The target was a hemerythrin-like domain-containing protein: MQFQTKMKALRILENEHMLIRSLLHEWYQIMVDVKSTEAMLSKYHKLKLLKEKVTEFLPILDKHQAKEERFFFPVLGSYIGTGQGPILTIEAEHDEMAQYFNHFIGVTNMMELSVEDINLLLNDLNEGYEICMVHMYKEESVLFTMAEKIFKIKDEELLLEALNTKII

The starting binder was an antibody Fv: VH: EVQLVQSGAEVKKPGSSVKVSCKASGYFSTLYSIHWVRQAPGQGLEWIGEINPAYDKTNYNQKFKDRATLTVDKSTSTAYMELSSLRSEDTAVYYCARNRPPAPKIRSFGIWGQGTLVTVSS VL: DIQMTQSPSSVSASVGDRVTITCKASQGISIYLAWYQQKPGKSPKLLIYAAHRLESGVPSRFSDSGSGTDFTLTISSLQPEDFATYFCQQYRSNPLTFGGGTKVEIK

Predicted starting complex, target first:
């Protein structure tokens, strides 16, 4: 289950996944707390906190994924193609996650939410969380593994320079 | 579980309008779009448009934008599709449809109404 | 508008046969494709979304392969309840568009 890459460039992405998992876990706990809170005033206050945390999280995820799409995937795609197969699927998951998280943020900025609406939104957010967790595992177990076998020294040197930017 | 129940079949004269209703039998959420799709007899499916009441947003297929009107009455949990200036080629079964949660922006339709036959004849 | 071209328009098959239906988009739609089954007088039923995700309750004999522009629905072993018309649908961009349908008939 543990991934460990020898390439410094890929370790940048792995370390960013560790940060993203930590942020996912933080707001996931708040989501559980909203779900279990019965007092409506308290539930709304906790929902506001949840929204703040997801809003802070999303740009970090987006910057990480933009690096993958702009730099990592094109280099890997030069070996394995991008028109079919794992890169195309993984890129589509980036778009899918964004739809779940942006929907949650957008709707929670709107007026009156019923308890039923809150429950639907929490289910949507949970789906986004699960997709994101499985997504990072697939990148690590499939794409990073392939990259370690295929990438040459020139590829690592290019990517080390390109990926070494902050996402916070 | 949400079920979508539509109004009954209608027979209309050319040039008139029809208003088809689509009522949710479970909790009707304004967070998700309701889509309208039609199917002429023996033919394929054609998207008319969508309405999302939470964002106060409608999107129409360009083919229908001057004739179709999509609305929602939140108090009765009912969506409506009105089509004006009817002609014989508008004879079709009209469906309301939506995604099955938790996939809010994936516009594949897991939930469909039973359909409403609209016949346009003189 | 993205045109969805299905083939064949019909197929005659026997119970147990493997049936394949193709769907081609006029431009790239990534994985934003759905497949529906429709029986006479009934609403369409979602089988597959996001090109490869099976809707809950749909038998595993249904599968999709493809991405981008070319997609194939496969029924690995046709059952009596599978005689129906099948449609693909893209949801990459508006307007949402459907393929012309493929009728699977008993031989």
């Amino acid at each position: 289950m543990q991934f460990q890459t020898k390439m410094k460039a890929l370790r940048i992405l792995e370390n960013e996944h560790m940060l993203i998992r930590s942020l996912l876990h933080e707001w996931y706990q708040i989501m559980v707390d909203v779900k279990s809170t019965e007092a409506m005033l308290s539930k709304y206050h906790k929902l506001k906190l949840l929204k703040e945390k997801v809003t802070e999280f999303l740009p970090i995820l987006d910057k990480h994924q933009a690096k993958e799409e702009r730099f990592f995937f094109p280099v890997l795609g030069s070996y394995i193609g991008t028109g079919q197969g794992p890169i195309l699927t993984i890129e589509a998951e980036h778009d899918e996650m964004a739809q779940y998280f942006n929907h949650f943020i957008g709707v929670t900025n709107m007026m009156e939410l019923s308890v039923e609406d809150i429950n639907l939104l929490l289910n949507d957010l949970n789906e986004g969380y699960e997709i994101c967790m499985v997504h990072m595992y697939k990148e690590e177990s499939v794409l990073f593994t392939m990259a370690e076998k295929i990438f040459k020294i020139k590829d690592e040197e290019l990517l080390l320079e390109a990926l070494n930017t902050k996402i916070i | 579980e949400v079920q979508l129940v539509q109004s009954g079949a209608e027979v209309k004269k050319p040039g008139s309008s029809v208003k088809v209703s689509c009522k949710a039998s479970g909790y009707f959420s304004t967070l998700y779009s309701i889509h309208w799709v039609r199917q002429a007899p023996g033919q394929g499916l054609e998207w008319i448009g969508e309405i999302n009441p939470a964002y106060d947003k409608t999107n129409y297929n360009q083919k229908f934008k001057d004739r179709a009107t999509l609305t929602v009455d939140k108090s009765t949990s009912t969506a409506y599709m009105e089509l004006s200036s009817l002609r014989s080629e508008d004879t079709a079964v009209y469906y309301c449809a939506r995604n099955r949660p938790p996939a809010p922006k994936i516009r594949s339709f897991g939930i469909w109404g039973q359909g409403t036959l609209v016949t346009v004849s003189s | 508008d993205i045109q969805m071209t299905q083939s064949p328009s019909s197929v005659s098959a026997s119970v147990g046969d493997r049936v394949t239906i193709t769907c081609k988009a006029s431009q790239g739609i990534s994985i934003y494709l759905a497949w529906y089954q429709q029986k006479p007088g009934k609403s369409p039923k979602l089988l597959i979304y996001a090109a490869h995700r099976l809707e809950s309750g749909v038998p595993s004999r249904f599968s999709d392969s493809g991405s981008g522009t070319d997609f194939t629905l496969t029924i690995s072993s046709l059952q009596p309840e599978d005689f129906a018309t099948y449609f693909c649908q893209q949801y990459r961009s508006n307007p949402l568009t459907f393929g012309g349908g493929t009728k699977v008939e008993i031989k």

The site was mostly helical, mixing acidic target residues such as E96, D117, D124 and E127 with the rings of Y100 and H103 and the nonpolar V107, L120 and L121. Binder residues are marked heavy or light, and numbering runs sequentially along each chain. All structures and binding outcomes were computational estimates, and none was measured. The starting design, the first incumbent, could not be placed reliably on the target.

## Candidate 1: heavy K105N

Heavy K105N, in CDR-H3, performed about as well as the incumbent in silico. Neither the charged lysine nor the neutral asparagine gave a dependable pose, so contacts could not be compared. Lysine stayed.

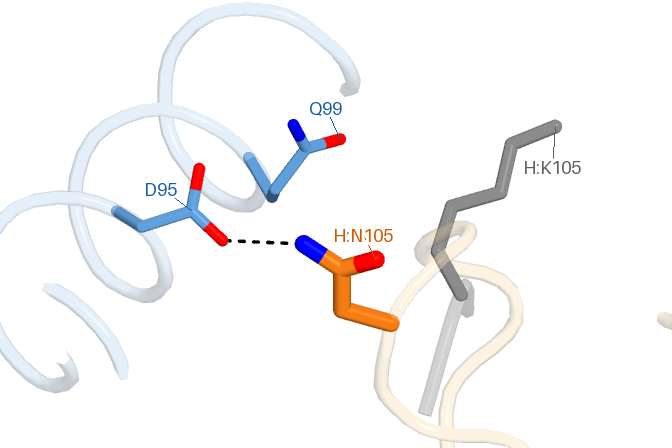
Heavy K105N with target D95 and Q99, the old binder laid onto the new pose (old side chain gray, new orange, target blue). Throughout, dashed lines are the polar contacts of just the one model drawn; some don't hold up in repeat predictions, and the text doesn't count them.

## Candidate 2: heavy P102N

Heavy P102N, also in CDR-H3, outperformed the incumbent in silico and took its place. A pose emerged, with asparagine grazing target L120 and D124. Removing proline frees the backbone and supplies an amide hydrogen, which may have helped the loop settle.

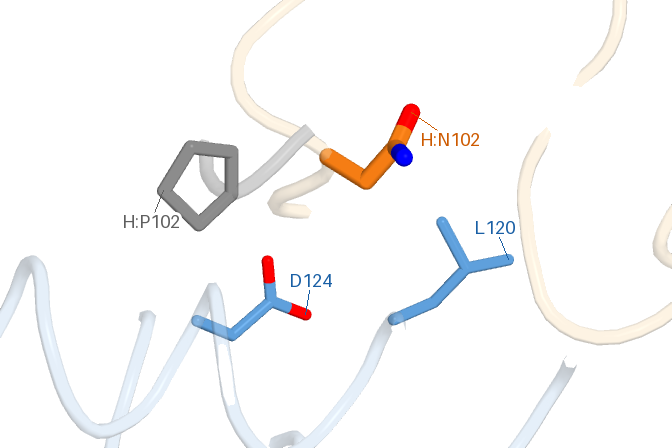
Heavy P102N with target L120 and D124, the old binder overlaid on the new pose.

## Candidate 3: light Y49W

The framework replacement light Y49W underperformed severely in silico and was dropped. Tyrosine had only brushed target E127, yet with tryptophan the pose became uncertain. The larger ring or the missing hydroxyl may have been responsible.

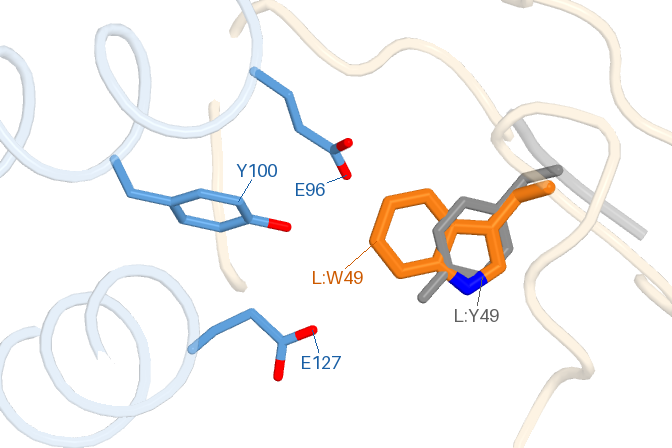
Light Y49W with target E96, Y100 and E127.

## Candidate 4: heavy P104Y

With heavy P104Y in CDR-H3, the design underperformed in silico. Both residues rested against target H103, so the contacts did not explain the difference. Proline was retained.

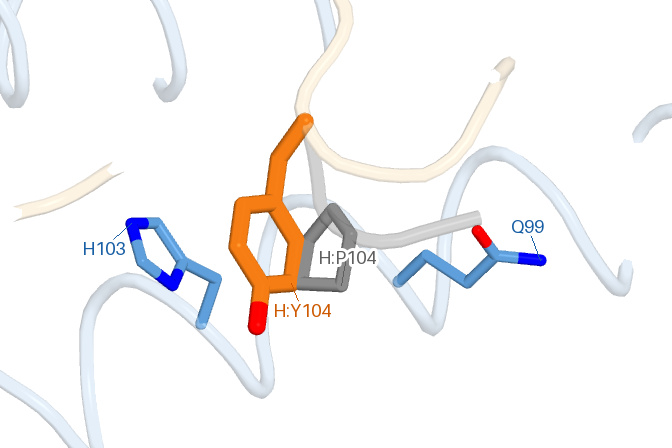
Heavy P104Y with target Q99 and H103.

## Candidate 5: heavy P101S

Heavy P101S, in CDR-H3, far outperformed the incumbent in silico and was carried forward. Proline had made no consistent contact, whereas serine hydrogen-bonded to target D124. Heavy R100 also gained a salt bridge to target E127, and heavy N102 gained backbone and side-chain hydrogen bonds to target H103.

In exchange, heavy L31 left target L121, and heavy Y32 lost its contact with target H103 and its hydrogen bond to D124. The small, less constrained serine probably let CDR-H3 seat more closely against the acidic surface.

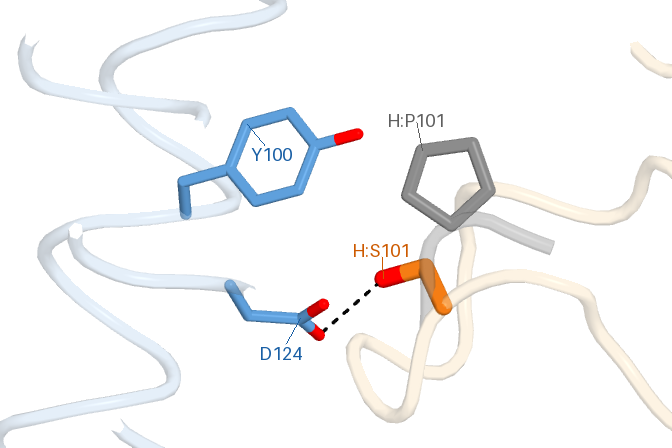
Heavy P101S with target Y100 and D124.

## Candidate 6: light A50Y

In CDR-L2, light A50Y underperformed in silico and was set aside. Alanine had scarcely reached target E96, while tyrosine lay against it, and light S67 picked up target L88. More contact did not improve predicted binding, perhaps because the ring crowded a carboxylate that favored water or a positive partner.

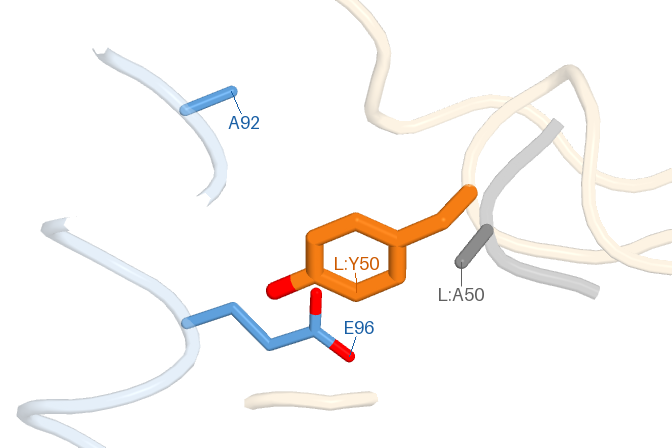
Light A50Y with target A92 and E96.

## Candidate 7: heavy L31Y

Heavy L31Y, in CDR-H1, underperformed by a wide margin in silico, so leucine remained. Leucine had sat against target D117, but tyrosine met V107 and M111 instead. Heavy N102 lost its hydrogen bond to the target L120 backbone and its packing against D124, and heavy A103 lost its backbone hydrogen bond to target D124. The added bulk apparently disturbed CDR-H3.

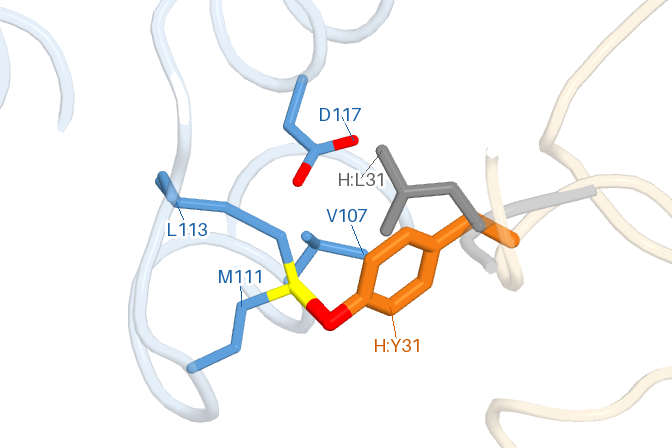
Heavy L31Y with target V107, M111, L113 and D117.

## Candidate 8: heavy Y55E

The CDR-H2 replacement heavy Y55E roughly matched the incumbent in silico and was not adopted. Tyrosine had leaned on target M110, while glutamate found no lasting partner, and heavy I106 came away from target Y100. Neither lost contact seemed essential.

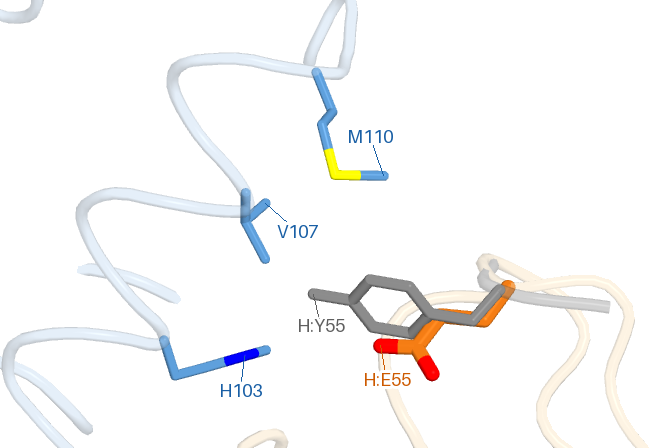
Heavy Y55E with target H103, V107 and M110.

## Candidate 9: heavy Y27N

Heavy Y27N, in CDR-H1, greatly underperformed in silico and was discarded. Tyrosine had hydrogen-bonded to target S114 and D117 while lying across E116, D117 and L120. With asparagine, no reliable pose remained. A short amide presumably could not supply both the reach and the broad surface of that ring.

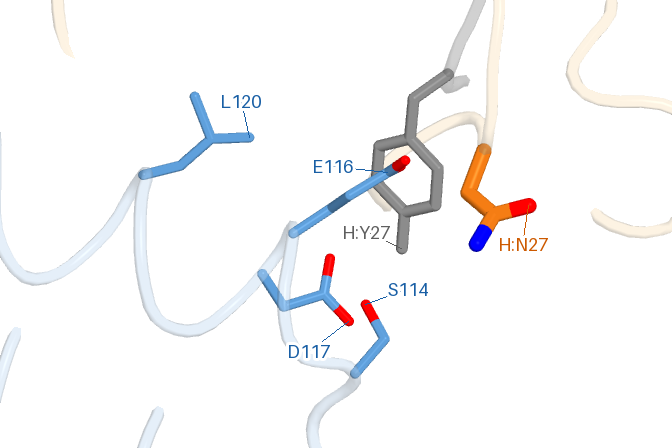
Heavy Y27N with target S114, E116, D117 and L120.

## Candidate 10: heavy N102H

Back in CDR-H3, heavy N102H underperformed in silico and was not kept. Histidine preserved asparagine's hydrogen bonds to target H103 and D124 and extended its packing from D124 to H103, L120 and L121. However, the bond to the target L120 backbone disappeared, heavy Y55 left target M110, and heavy A103 lost its backbone bond to target D124. The rigid ring may have displaced the neighboring backbone.

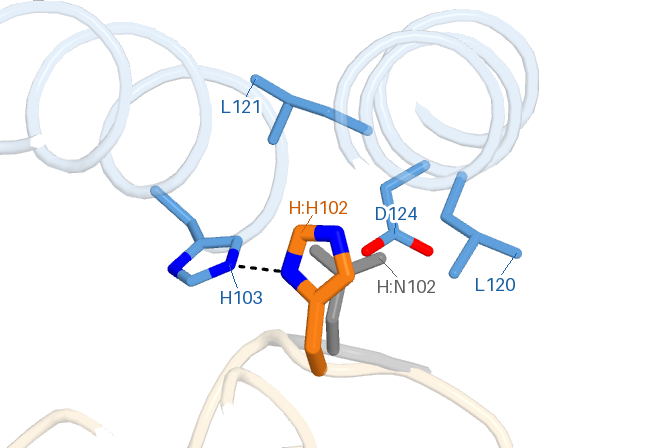
Heavy N102H with target H103, L120, L121 and D124.

## Candidate 11: heavy P104Y

Tried again, now alongside heavy S101, heavy P104Y still underperformed in silico. Proline had rested on target H103, and this time tyrosine made no stable contact. Proline stayed, and the two results suggested that it helped shape this part of CDR-H3.

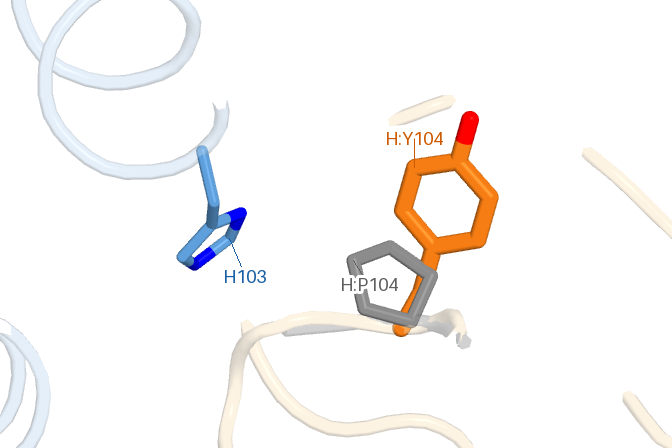
Heavy P104Y with target H103.

## Candidate 12: heavy N102L

Heavy N102L outperformed the incumbent in silico and succeeded it. This CDR-H3 position gave up its hydrogen bonds to target H103 and L120 and its side-chain bond to D124, and heavy Y55 lost target M110. Leucine kept the backbone bond to target D124 and nestled against L120, L121 and D124.

Covering two target leucines with a nonpolar side chain plausibly outweighed the lost polar contacts. Unlike histidine, leucine also preserved the bond between heavy A103 and target D124.

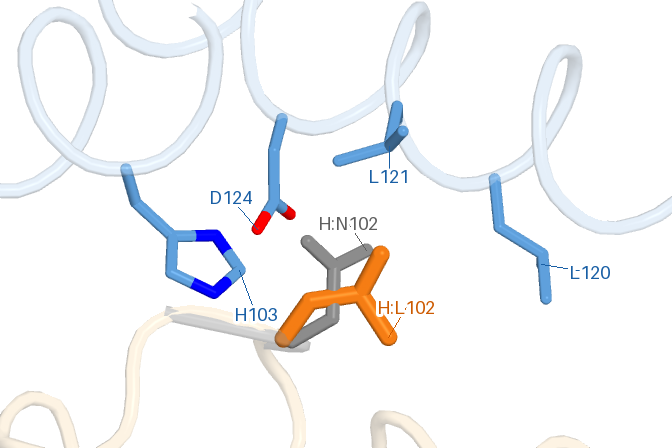
Heavy N102L with target H103, L120, L121 and D124.

## Candidate 13: heavy Y27D

With heavy Y27D in CDR-H1, the design underperformed in silico, and tyrosine was retained. Its hydrogen bonds and packing gave way to a negative charge near target E116. Repulsion may have contributed, but neutral asparagine had also fared poorly, pointing to the loss of tyrosine as the shared cause.

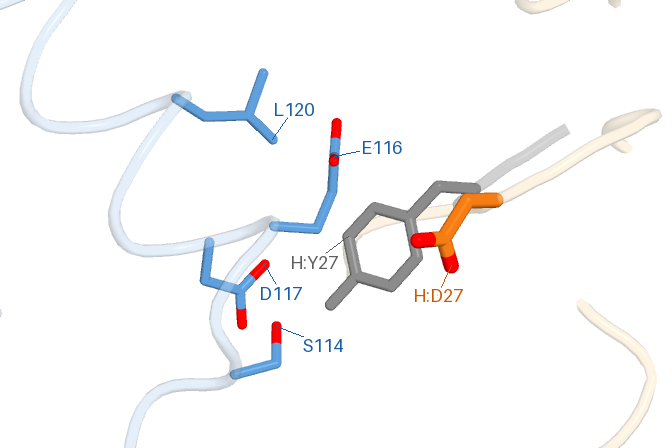
Heavy Y27D with target S114, E116, D117 and L120.

## Candidate 14: heavy Y55H

Heavy Y55H, in CDR-H2, came out about level in silico, leaving the incumbent in place. Tyrosine by now hydrogen-bonded to target H103. Histidine did likewise and touched target M110, while heavy L31 regained target L121. As with glutamate, the position appeared tolerant.

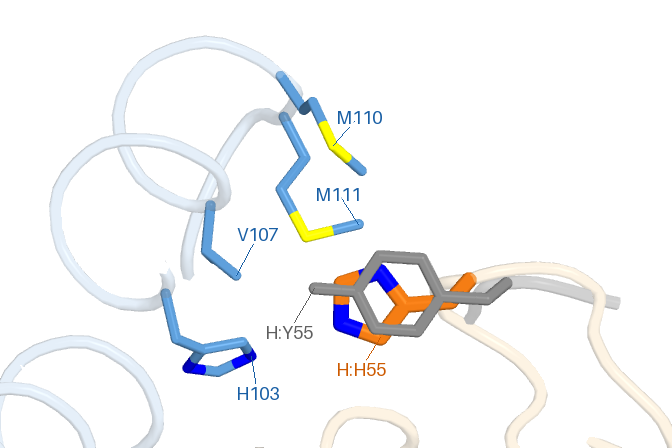
Heavy Y55H with target H103, V107, M110 and M111.

## Candidate 15: heavy L31W

The CDR-H1 replacement heavy L31W underperformed in silico and was dropped. Leucine had contacted target V107 and D117, and tryptophan traded D117 for M110. Target D124 lost both its packing with heavy L102 and its bond to the heavy A103 backbone. Once more, an aromatic ring here seemed to unsettle CDR-H3.

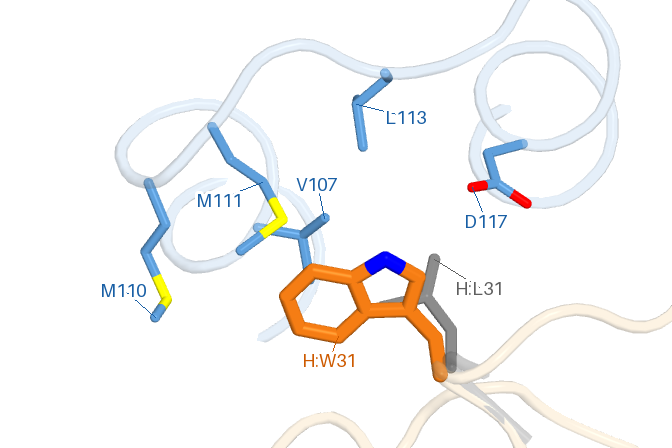
Heavy L31W with target V107, M110, M111, L113 and D117.

## Candidate 16: heavy L102R

Heavy L102R, in CDR-H3, underperformed sharply in silico, so leucine stayed. Arginine formed a salt bridge with target D124, bonded to the L120 backbone and lay against H103, L120 and D124, but lacked leucine's L121 contact and backbone bond to D124. Heavy L31, Y55 and A103 gained contacts with target L121, V107 and Q99, respectively.

Meanwhile, heavy R100 lost its salt bridge to target E127, heavy S101 its bond to target D124, and heavy Y27 its packing against target D117. The long, charged side chain probably made its own interactions at the expense of a more valuable network.

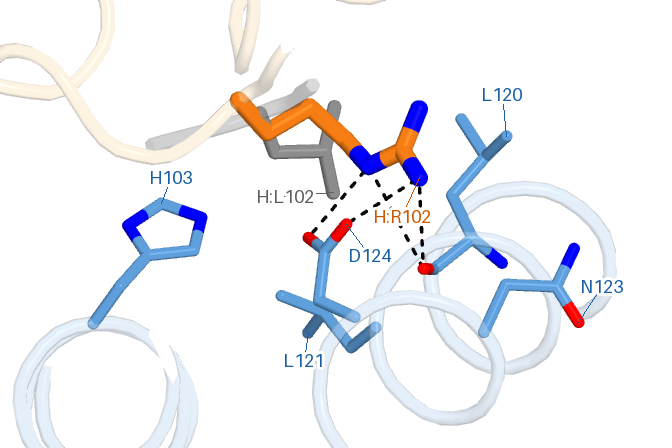
Heavy L102R with target H103, L120, L121, N123 and D124.

## What the predictions favored

The best design was candidate 12, carrying heavy P101S and, by way of asparagine, heavy P102L: VH: EVQLVQSGAEVKKPGSSVKVSCKASGYFSTLYSIHWVRQAPGQGLEWIGEINPAYDKTNYNQKFKDRATLTVDKSTSTAYMELSSLRSEDTAVYYCARNRSLAPKIRSFGIWGQGTLVTVSS VL: DIQMTQSPSSVSASVGDRVTITCKASQGISIYLAWYQQKPGKSPKLLIYAAHRLESGVPSRFSDSGSGTDFTLTISSLQPEDFATYFCQQYRSNPLTFGGGTKVEIK

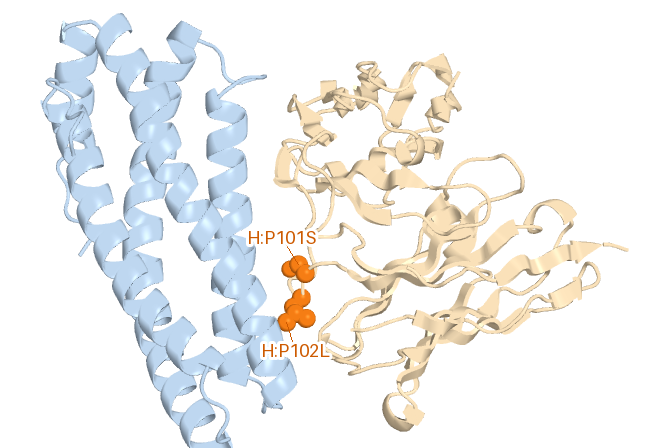
The final complex, with the target pale blue, the binder pale orange and side chains that differ from the start as orange spheres.

This design far outperformed the start in silico, and its interface was predicted with confidence. At the center, target D124 took hydrogen bonds from heavy S101 and the backbones of heavy L102 and A103, while heavy R100 paired with target E127. Heavy P104, K105 and I106 covered target H103, Q99 and Y100, and heavy Y27, S29, L31 and Y32 gathered around target D117 and L120.

Light Y49 hydrogen-bonded to target E127, and light Y32 to target D95. Light R53 formed a salt bridge with target E96, and light I31 lay against target T89 and A92. Of these four light positions, only 49 was varied.

The predictions favored a small hydrogen-bonding residue at heavy 101, a medium aliphatic one at heavy 102, tyrosine at heavy 27, leucine at heavy 31 and proline at heavy 104, with latitude at heavy 55. They disfavored proline at heavy 101 and 102, histidine or arginine at heavy 102, short polar residues at heavy 27, and added aromatic bulk at heavy 31, heavy 104, light 49 or light 50. Above all, they favored covering the target's nonpolar patch while preserving the CDR-H3 network around target D124 and E127.